# Antibody Fv design against a DnaB-like N-terminal domain

The target is a DNA helicase DnaB-like N-terminal domain-containing protein from Erwiniaceae.

Target sequence: MKKIIVPVSTDAMSRLDLERTIEGDLIEAILDSESFDEMCHRGIFERLNGALDINIDDYEDERITEAANLRVAREIISLEAEGLGEDNNIVQLLTMVDKAIEYDTGVFFFF

Starting Fv, numbered sequentially along each chain: VH: EVQLLESGGGLVQPGGSLRLSCAASGFTFSSYLMSWVRQAPGKGLEWVSAISGRGTYTYYADSVKGRFTISRDNSKNTLYLQMNSLRAEDTAVYYCAKADYYRLAFDFWGQGTLVTVSS VL: DIQMTQSPSSLSASVGDRVTITCRASQSIYSFLNWYQQKPGKAPKLLIYAASSLQSGVPSRFSGSGSGTDFTLTISSLQPEDFATYYCQQDLKLQWTFGQGTKVEIK

Predicted starting complex, target first:
Amino acid sequence: MKKIIVPVSTDAMSRLDLERTIEGDLIEAILDSESFDEMCHRGIFERLNGALDINIDDYEDERITEAANLRVAREIISLEAEGLGEDNNIVQLLTMVDKAIEYDTGVFFFF
Amino acid sequence: EVQLLESGGGLVQPGGSLRLSCAASGFTFSSYLMSWVRQAPGKGLEWVSAISGRGTYTYYADSVKGRFTISRDNSKNTLYLQMNSLRAEDTAVYYCAKADYYRLAFDFWGQGTLVTVSS
Amino acid sequence: DIQMTQSPSSLSASVGDRVTITCRASQSIYSFLNWYQQKPGKAPKLLIYAASSLQSGVPSRFSGSGSGTDFTLTISSLQPEDFATYYCQQDLKLQWTFGQGTKVEIK
Repeated sequence: MKKIIVPVSTDAMSRLDLERTIEGDLIEAILDSESFDEMCHRGIFERLNGALDINIDDYEDERITEAANLRVAREIISLEAEGLGEDNNIVQLLTMVDKAIEYDTGVFFFF
Repeated sequence: EVQLLESGGGLVQPGGSLRLSCAASGFTFSSYLMSWVRQAPGKGLEWVSAISGRGTYTYYADSVKGRFTISRDNSKNTLYLQMNSLRAEDTAVYYCAKADYYRLAFDFWGQGTLVTVSS
Repeated sequence: DIQMTQSPSSLSASVGDRVTITCRASQSIYSFLNWYQQKPGKAPKLLIYAASSLQSGVPSRFSGSGSGTDFTLTISSLQPEDFATYYCQQDLKLQWTFGQGTKVEIK
């Protein structure tokens, strides 16, 4: 099961790192295999990986947790989200990044 | 109307310390990444430090790491730069700058405060 | 560090001239490039963000283009108030770096 997670506070993010989260700590999006494959096909993870020097893939967990990197990620994702409907997972990823910016936390990929 | 007003500049000897302040108004201060950018007399712009809106993340140029500390007090709408172990090459006008909400471009700047490091 | 090199270092032009300033990054910065204007004794002012997007309140005679490593700021018809120094700046990777500046003087 593939998840994208945003902690709602710095404390929630610390608890996530310790595997001690409590109810209300996290905003979660679940990706099925078809949605994950479509996102990979569009190259969104490759573009993020290249720009941020990270490794979002289906072999390991990854994160975007620096305030500067969240804004770089947002710019990249917003371009890919142009013209897509609100139900598309790339638009949902953009919303998740916007929440991470709001909370000053991060976006976590559990693939 | 966004306003940023720096203070705390002055003359200091090498090895001394100084604390800069930037009073902010006209926007929700705690929502925005803030930065210090400096300009030596007759020279170009140099990024110094940044801090995220809630203070979770701080960033420093290599030239100031270990000597300067950025901080913010969101209850007072004030950004700070504690400068220790000052050197002659730190002589500059120091600007307070606000990033855009979603971008890292500095869309508003203060008028600057002059720091002079001289024996 | 990503180095930003501006060209020319200075130029003189007449009112009404088309002025072009270039900025080169030492590695690809995609479109993560900003342009600032600084008048003598004043703070910088943001003109262009994301390589080509015009900041609110900036006259339409200013435009930006380019991606990757090569970027251009254009003033389509130079005005007397455009006497200033112009800086490019990358915001892709820390340390965020500025070009050395281009001084534009009115003949």

All structures, and every verdict on whether an edit helps, harms or preserves binding, come from computation rather than measurement.

## Aromatic contacts and their neighbors

Trial 1 pairs heavy Y57D with light D91W and is computed to be strongly unfavorable. In the starting design, the first incumbent, heavy Tyr57 of CDR-H2 lies against target Thr65, Glu66, Ala67 and Asp104 and hydrogen-bonds to the backbone. Aspartate removes the ring and brings negative charge toward acidic residues, while tryptophan adds bulk where light Asp91 only grazes target Val72. No reliable pose emerges, so these explanations are inferences.

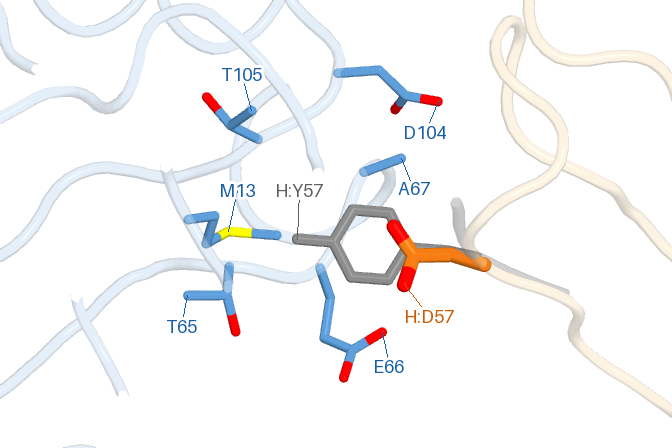
Heavy Y57D overlaid on the incumbent's pose near target Glu66 and Asp104, with the old side chain gray, the new one orange and target residues blue. Each close-up shows one of several predicted models, with close polar atoms joined by dashes; the text goes by what most predictions agree on, which may be fewer bonds.

Trial 2, heavy Y102K with light F32W, is predicted to destabilize the complex greatly. Heavy Tyr102 of CDR-H3 rests on target Arg74, Asp98 and Ile101, and light Phe32 of CDR-L1 covers target Val72 and Glu75. The variant's placement is uncertain. Lysine may be a poor substitute for a flat ring, or tryptophan may be too large.

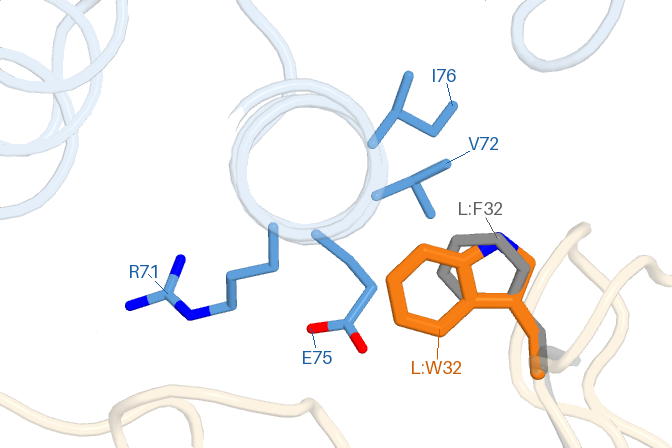
Light F32W overlaid on the incumbent's pose near target Val72 and Glu75.

In trial 3, heavy Y59T and R103G are heavily disfavored by the calculation. Heavy Tyr59 hydrogen-bonds to target Glu66 and the backbone of Ala67 and Ala68, while heavy Arg103 forms a salt bridge with target Glu75. Threonine probably lacks the reach, and glycine cannot pair charges. The model finds no convincing arrangement.

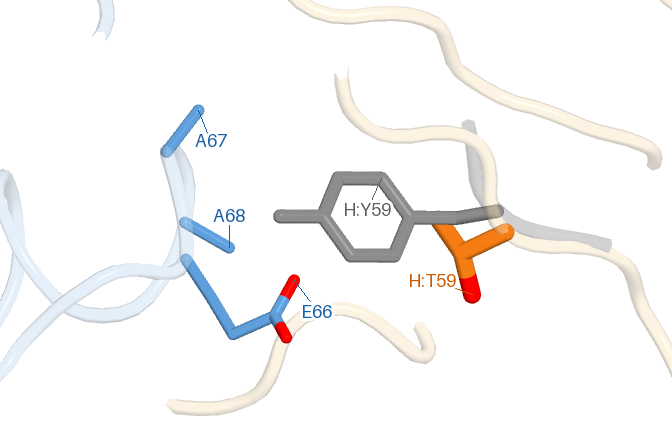
Heavy Y59T overlaid on the incumbent's pose near target Glu66, Ala67 and Ala68.

Trial 4 combines heavy Y101D and Y102A, which are computed to be very unfavorable. Both tyrosines touch target Ile101, and the backbone of heavy Tyr101 hydrogen-bonds to target Arg71. Removing both rings presumably uncovers the nonpolar isoleucine, although no dependable pose is available to show it.

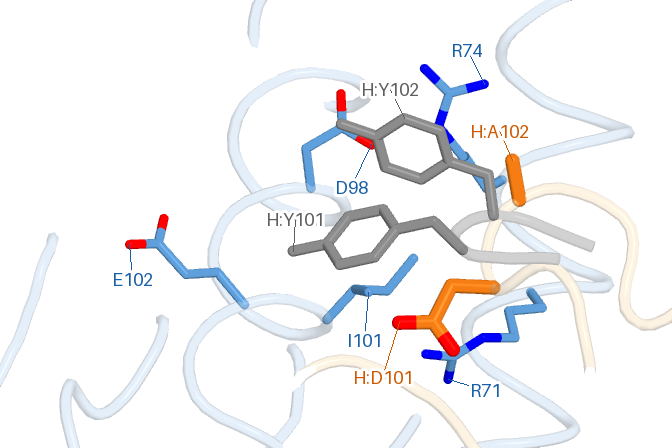
Heavy Y101D and Y102A overlaid on the incumbent's pose near target Arg71, Arg74 and Ile101.

Heavy Y102Q and light L92I, in trial 5, are strongly disfavored by the calculation. Glutamine offers less surface than the tyrosine it replaces, and isoleucine shifts the branch point of a CDR-L3 side chain that contacts target Val72. Either could spoil the fit, and the binding mode is unresolved.

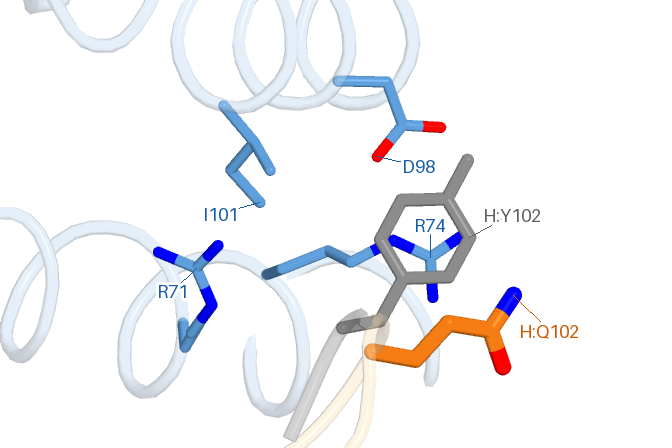
Heavy Y102Q overlaid on the incumbent's pose near target Arg74, Asp98 and Ile101.

## Around target Asp104 and Arg71

Trial 6, heavy G55N with L104H, is predicted to destabilize the complex severely. The backbone of heavy Gly55 hydrogen-bonds to target Asp104, and heavy Leu104 sits against the helix at target Ala68 and Arg71. A side chain at the glycine may distort CDR-H2, and a rigid histidine ring may crowd the helix. The variant cannot be placed reliably.

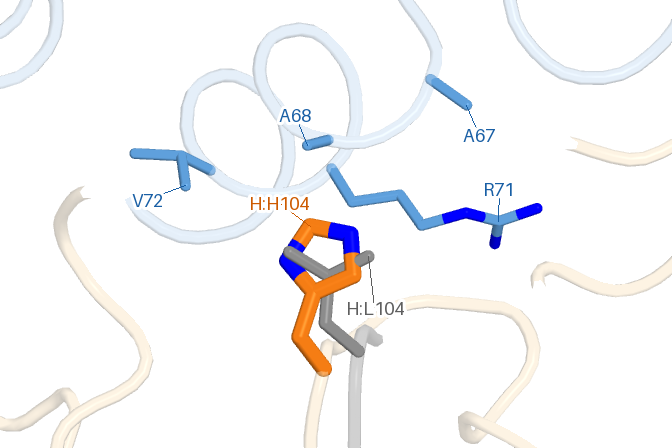
Heavy L104H with target Ala68, Arg71 and Val72.

For trial 7, heavy S52Y and R54E are computed to be highly unfavorable. Heavy Ser52 and the backbone of heavy Arg54 both hydrogen-bond to target Asp104, and Arg54 also bonds to the backbone of target Glu102. Tyrosine probably overfills the serine's space, and glutamate may be repelled by this acidic patch. No trustworthy pose results.

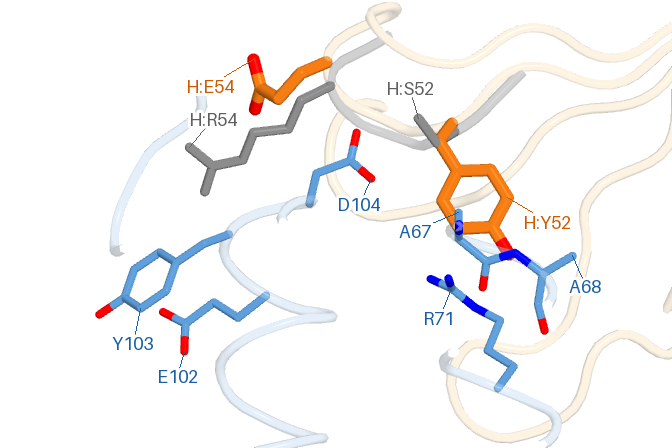
Heavy S52Y and R54E overlaid on the incumbent's pose near target Glu102, Tyr103 and Asp104.

Trial 8 introduces heavy L33D and G53N and is predicted to stabilize the complex. Heavy Leu33 of CDR-H1 only brushes target Ala67, whereas aspartate forms a salt bridge with target Arg71. Heavy Gly53 scarcely meets target Asp104, whereas asparagine lies against it and hydrogen-bonds to the backbone of target Ile101. These polar gains apparently outweigh the packing lost between heavy Arg54 and target Tyr103, and between heavy Tyr102 and target Ile101. Both edits enter the new incumbent, with their separate contributions unknown.

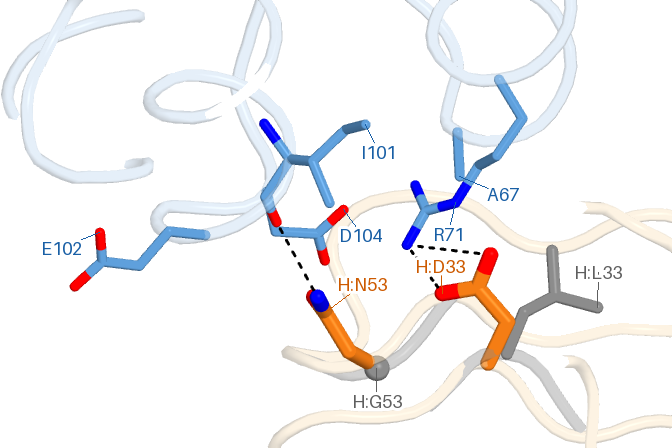
Heavy L33D and G53N with target Arg71, Ile101 and Asp104.

Trial 9, heavy Y57N with light F32L, is disfavored by a wide computed margin. In the incumbent, heavy Tyr57 bonds to the backbone of target Glu66 and Thr105, and light Phe32 spans target Val72, Glu75 and Ile76. The shorter replacements probably cannot cover the same surfaces, and the pose is left undetermined.

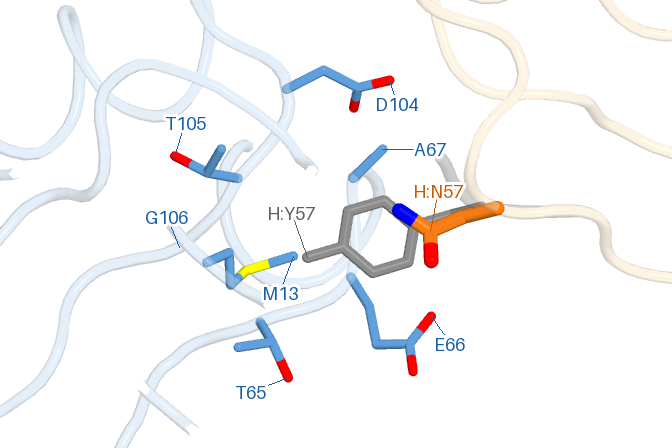
Heavy Y57N overlaid on the incumbent's pose near target Glu66, Asp104 and Thr105.

In trial 10, heavy S52Y and Y57F are computed to be very unfavorable. Phenylalanine keeps the ring of heavy Tyr57 but drops its hydroxyl, and tyrosine displaces the serine bonded to target Asp104. No credible pose is found. Because S52Y is also present in trial 7, it could explain both results, leaving the value of the Tyr57 hydroxyl open.

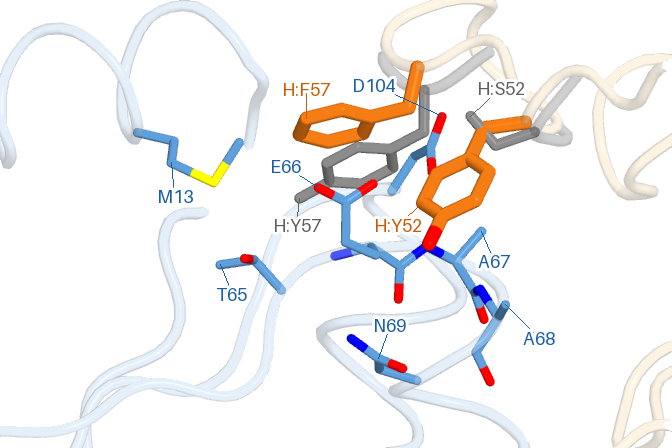
Heavy S52Y and Y57F overlaid on the incumbent's pose near target Glu66, Ala67 and Asp104.

## CDR-H2 and the light-chain edge

Heavy R54N and light K93R, in trial 11, are predicted to destabilize the complex greatly. In the incumbent, heavy Arg54 contacts target Asp104, and light Lys93 forms a salt bridge with target Asp53. The variant adopts another pose, where the asparagine has no stable partner and the arginine rests on target Leu79. Keeping a positive charge at light position 93 does not preserve the bridge in this pair.

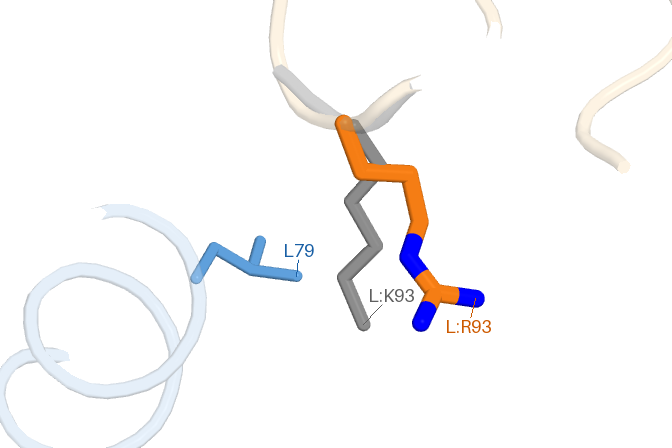
Light K93R near target Leu79, with the incumbent overlaid on the variant's pose.

Trial 12, heavy S52I with L104R, is strongly disfavored by the calculation. The contacts with target Asp104, Ala68 and Arg71 give way to a different pose, with the isoleucine against target Arg42. The new arginine pairs with target Glu80 but lies close to the like charges of Arg42 and Arg47. Loss of the serine hydroxyl, or repulsion from target Arg71, may disfavor the original site.

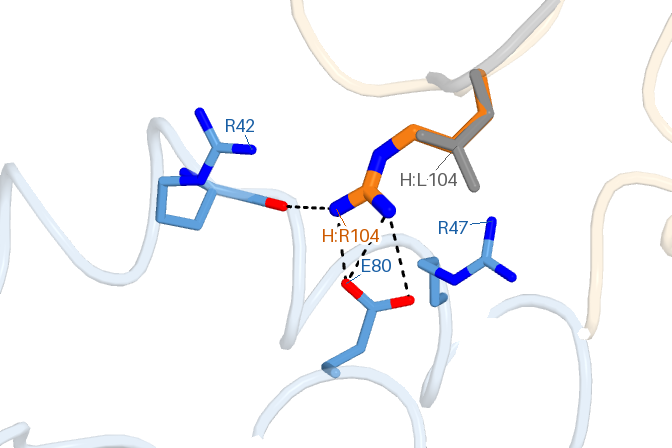
Heavy L104R near target Arg42, Arg47 and Glu80, with the incumbent overlaid on the variant's pose.

Trial 13 pairs heavy T56N with light Y30I and is computed to be roughly neutral. Asparagine reproduces the threonine's hydrogen bonds to target Asp104, and isoleucine contacts target Ala51 as the CDR-L1 tyrosine does. Heavy Tyr57 loses its packing against target Thr65. Both positions seem to tolerate a substitute that does the same job, but the incumbent stays.

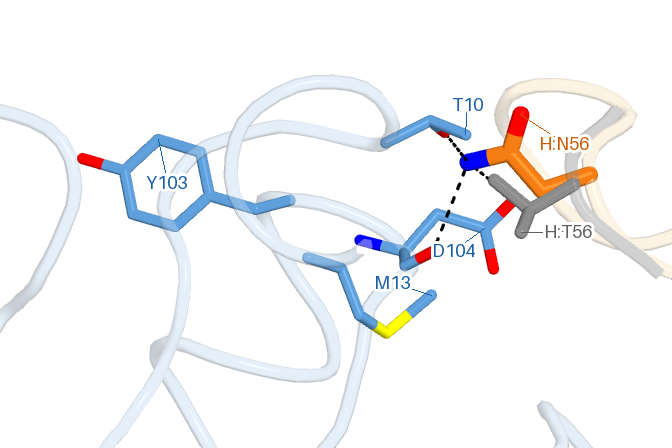
Heavy T56N with target Thr10, Tyr103 and Asp104.

In trial 14, heavy D33N and R54Q are predicted to destabilize the complex severely. The salt bridge to target Arg71 and the contact with target Asp104 disappear as the Fv shifts, placing the asparagine at target Leu79 and the glutamine at Glu82. The charges may help set the pose, though the starting design occupies the original site without heavy Asp33.

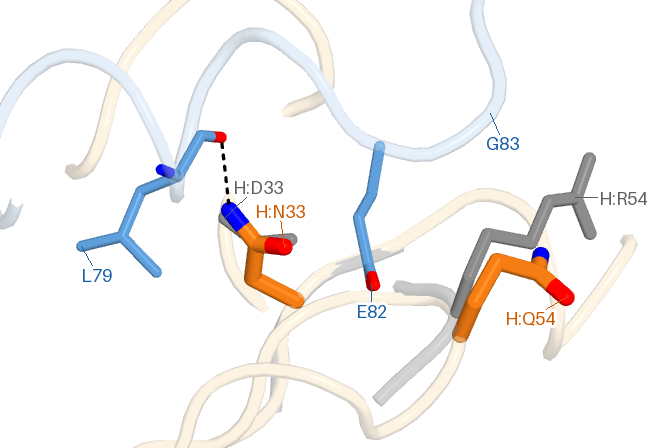
Heavy D33N and R54Q near target Leu79 and Glu82, with the incumbent overlaid on the variant's pose.

## CDR-H3 and the target helices

Trial 15, heavy L104S with light Y30L, is favored by the calculation. Both new side chains make less contact than the old: serine only skims target Ala68 and Arg71, and leucine hardly reaches target Ala51. Meanwhile, light Leu94 gains packing against target Ala68. Reduced bulk may let the Fv settle better, but the contacts do not fully explain the gain. Both edits are carried into the incumbent.

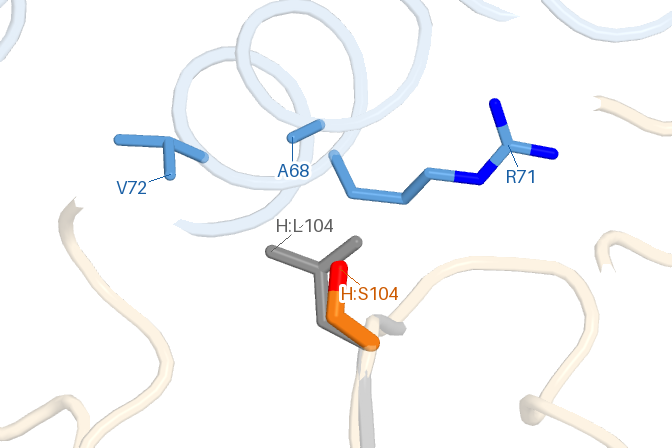
Heavy L104S with target Ala68, Arg71 and Val72.

For trial 16, heavy Y102Q and R103K are computed to be strongly unfavorable. Glutamine keeps the contact with target Arg74 but loses Asp98, and the shorter lysine no longer forms a salt bridge with target Glu75. Heavy Gly55 and Thr56 also lose hydrogen bonds to target Asp104 and, for Thr56, to Thr10, suggesting that the disturbance spreads to CDR-H2. Added packing by heavy Tyr59 on target Ala68 and light Phe32 on Ile76 does not appear to compensate.

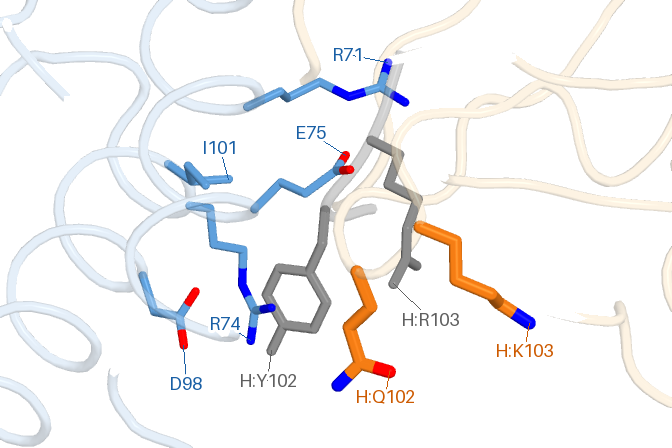
Heavy Y102Q and R103K with target Arg74, Glu75 and Asp98.

Trial 17, heavy N53Y with S104D, is heavily disfavored by the calculation. Tyrosine replaces the compact amide bonded to the backbone of target Ile101 and may be too large there. Aspartate puts a charge where serine lightly meets target Ala68 and Arg71, perhaps at a cost in lost hydration. The pose is too uncertain to test either idea.

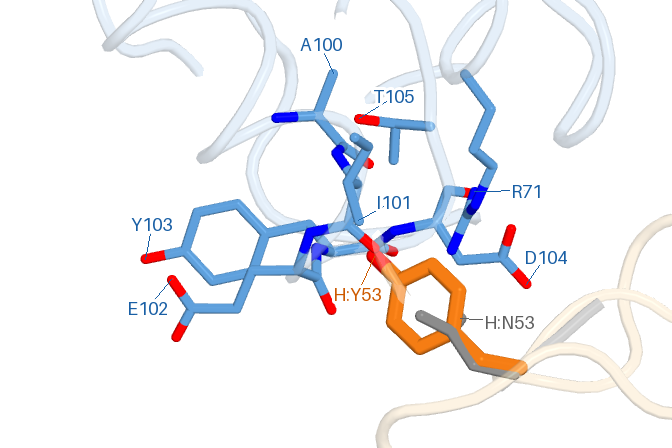
Heavy N53Y overlaid on the incumbent's pose near target Ile101 and Asp104.

## The resulting interface

The best design is that of trial 15, carrying heavy L33D, G53N and L104S and light Y30L. Its interface is modelled with confidence, and it is computed to be far more favorable than the start.

Final Fv: VH: EVQLLESGGGLVQPGGSLRLSCAASGFTFSSYDMSWVRQAPGKGLEWVSAISNRGTYTYYADSVKGRFTISRDNSKNTLYLQMNSLRAEDTAVYYCAKADYYRSAFDFWGQGTLVTVSS VL: DIQMTQSPSSLSASVGDRVTITCRASQSILSFLNWYQQKPGKAPKLLIYAASSLQSGVPSRFSGSGSGTDFTLTISSLQPEDFATYYCQQDLKLQWTFGQGTKVEIK

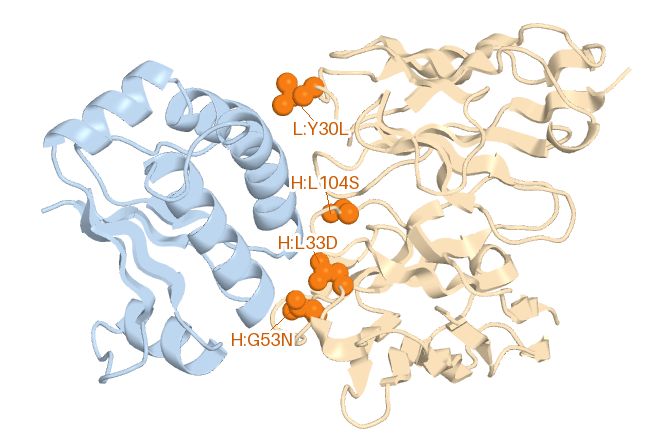
The whole final complex, with the target pale blue, the binder pale orange and the side chains that differ from the start as orange spheres.

Every trial changes two positions, so preferences at single positions are inferred. Around target Asp104, the predictions favor a close hydrogen-bonding loop: heavy Ser52, Asn53, Arg54 and Gly55, with threonine or asparagine at 56. They favor aromatic rings at heavy 57 and 59 beside target Glu66, at heavy 101 and 102 against target Ile101, Arg74 and Asp98, and at light 32 over target Val72. The preferred charge pairs join heavy Asp33 to target Arg71, heavy Arg103 to Glu75, and light Lys93 to Asp53.

Near target Ala68 and Val72, the predictions favor nonpolar packing from light Leu92, Leu94 and Trp96, with a small neutral residue at heavy 104, while light 30 tolerates an aliphatic side chain. They disfavor bulk at heavy 52 and 53, charge at heavy 104, acidic residues facing target Glu66 or Asp104, and removal of the central aromatic rings. Even like-for-like swaps of lysine and arginine at the salt bridges appear only in strongly disfavored variants.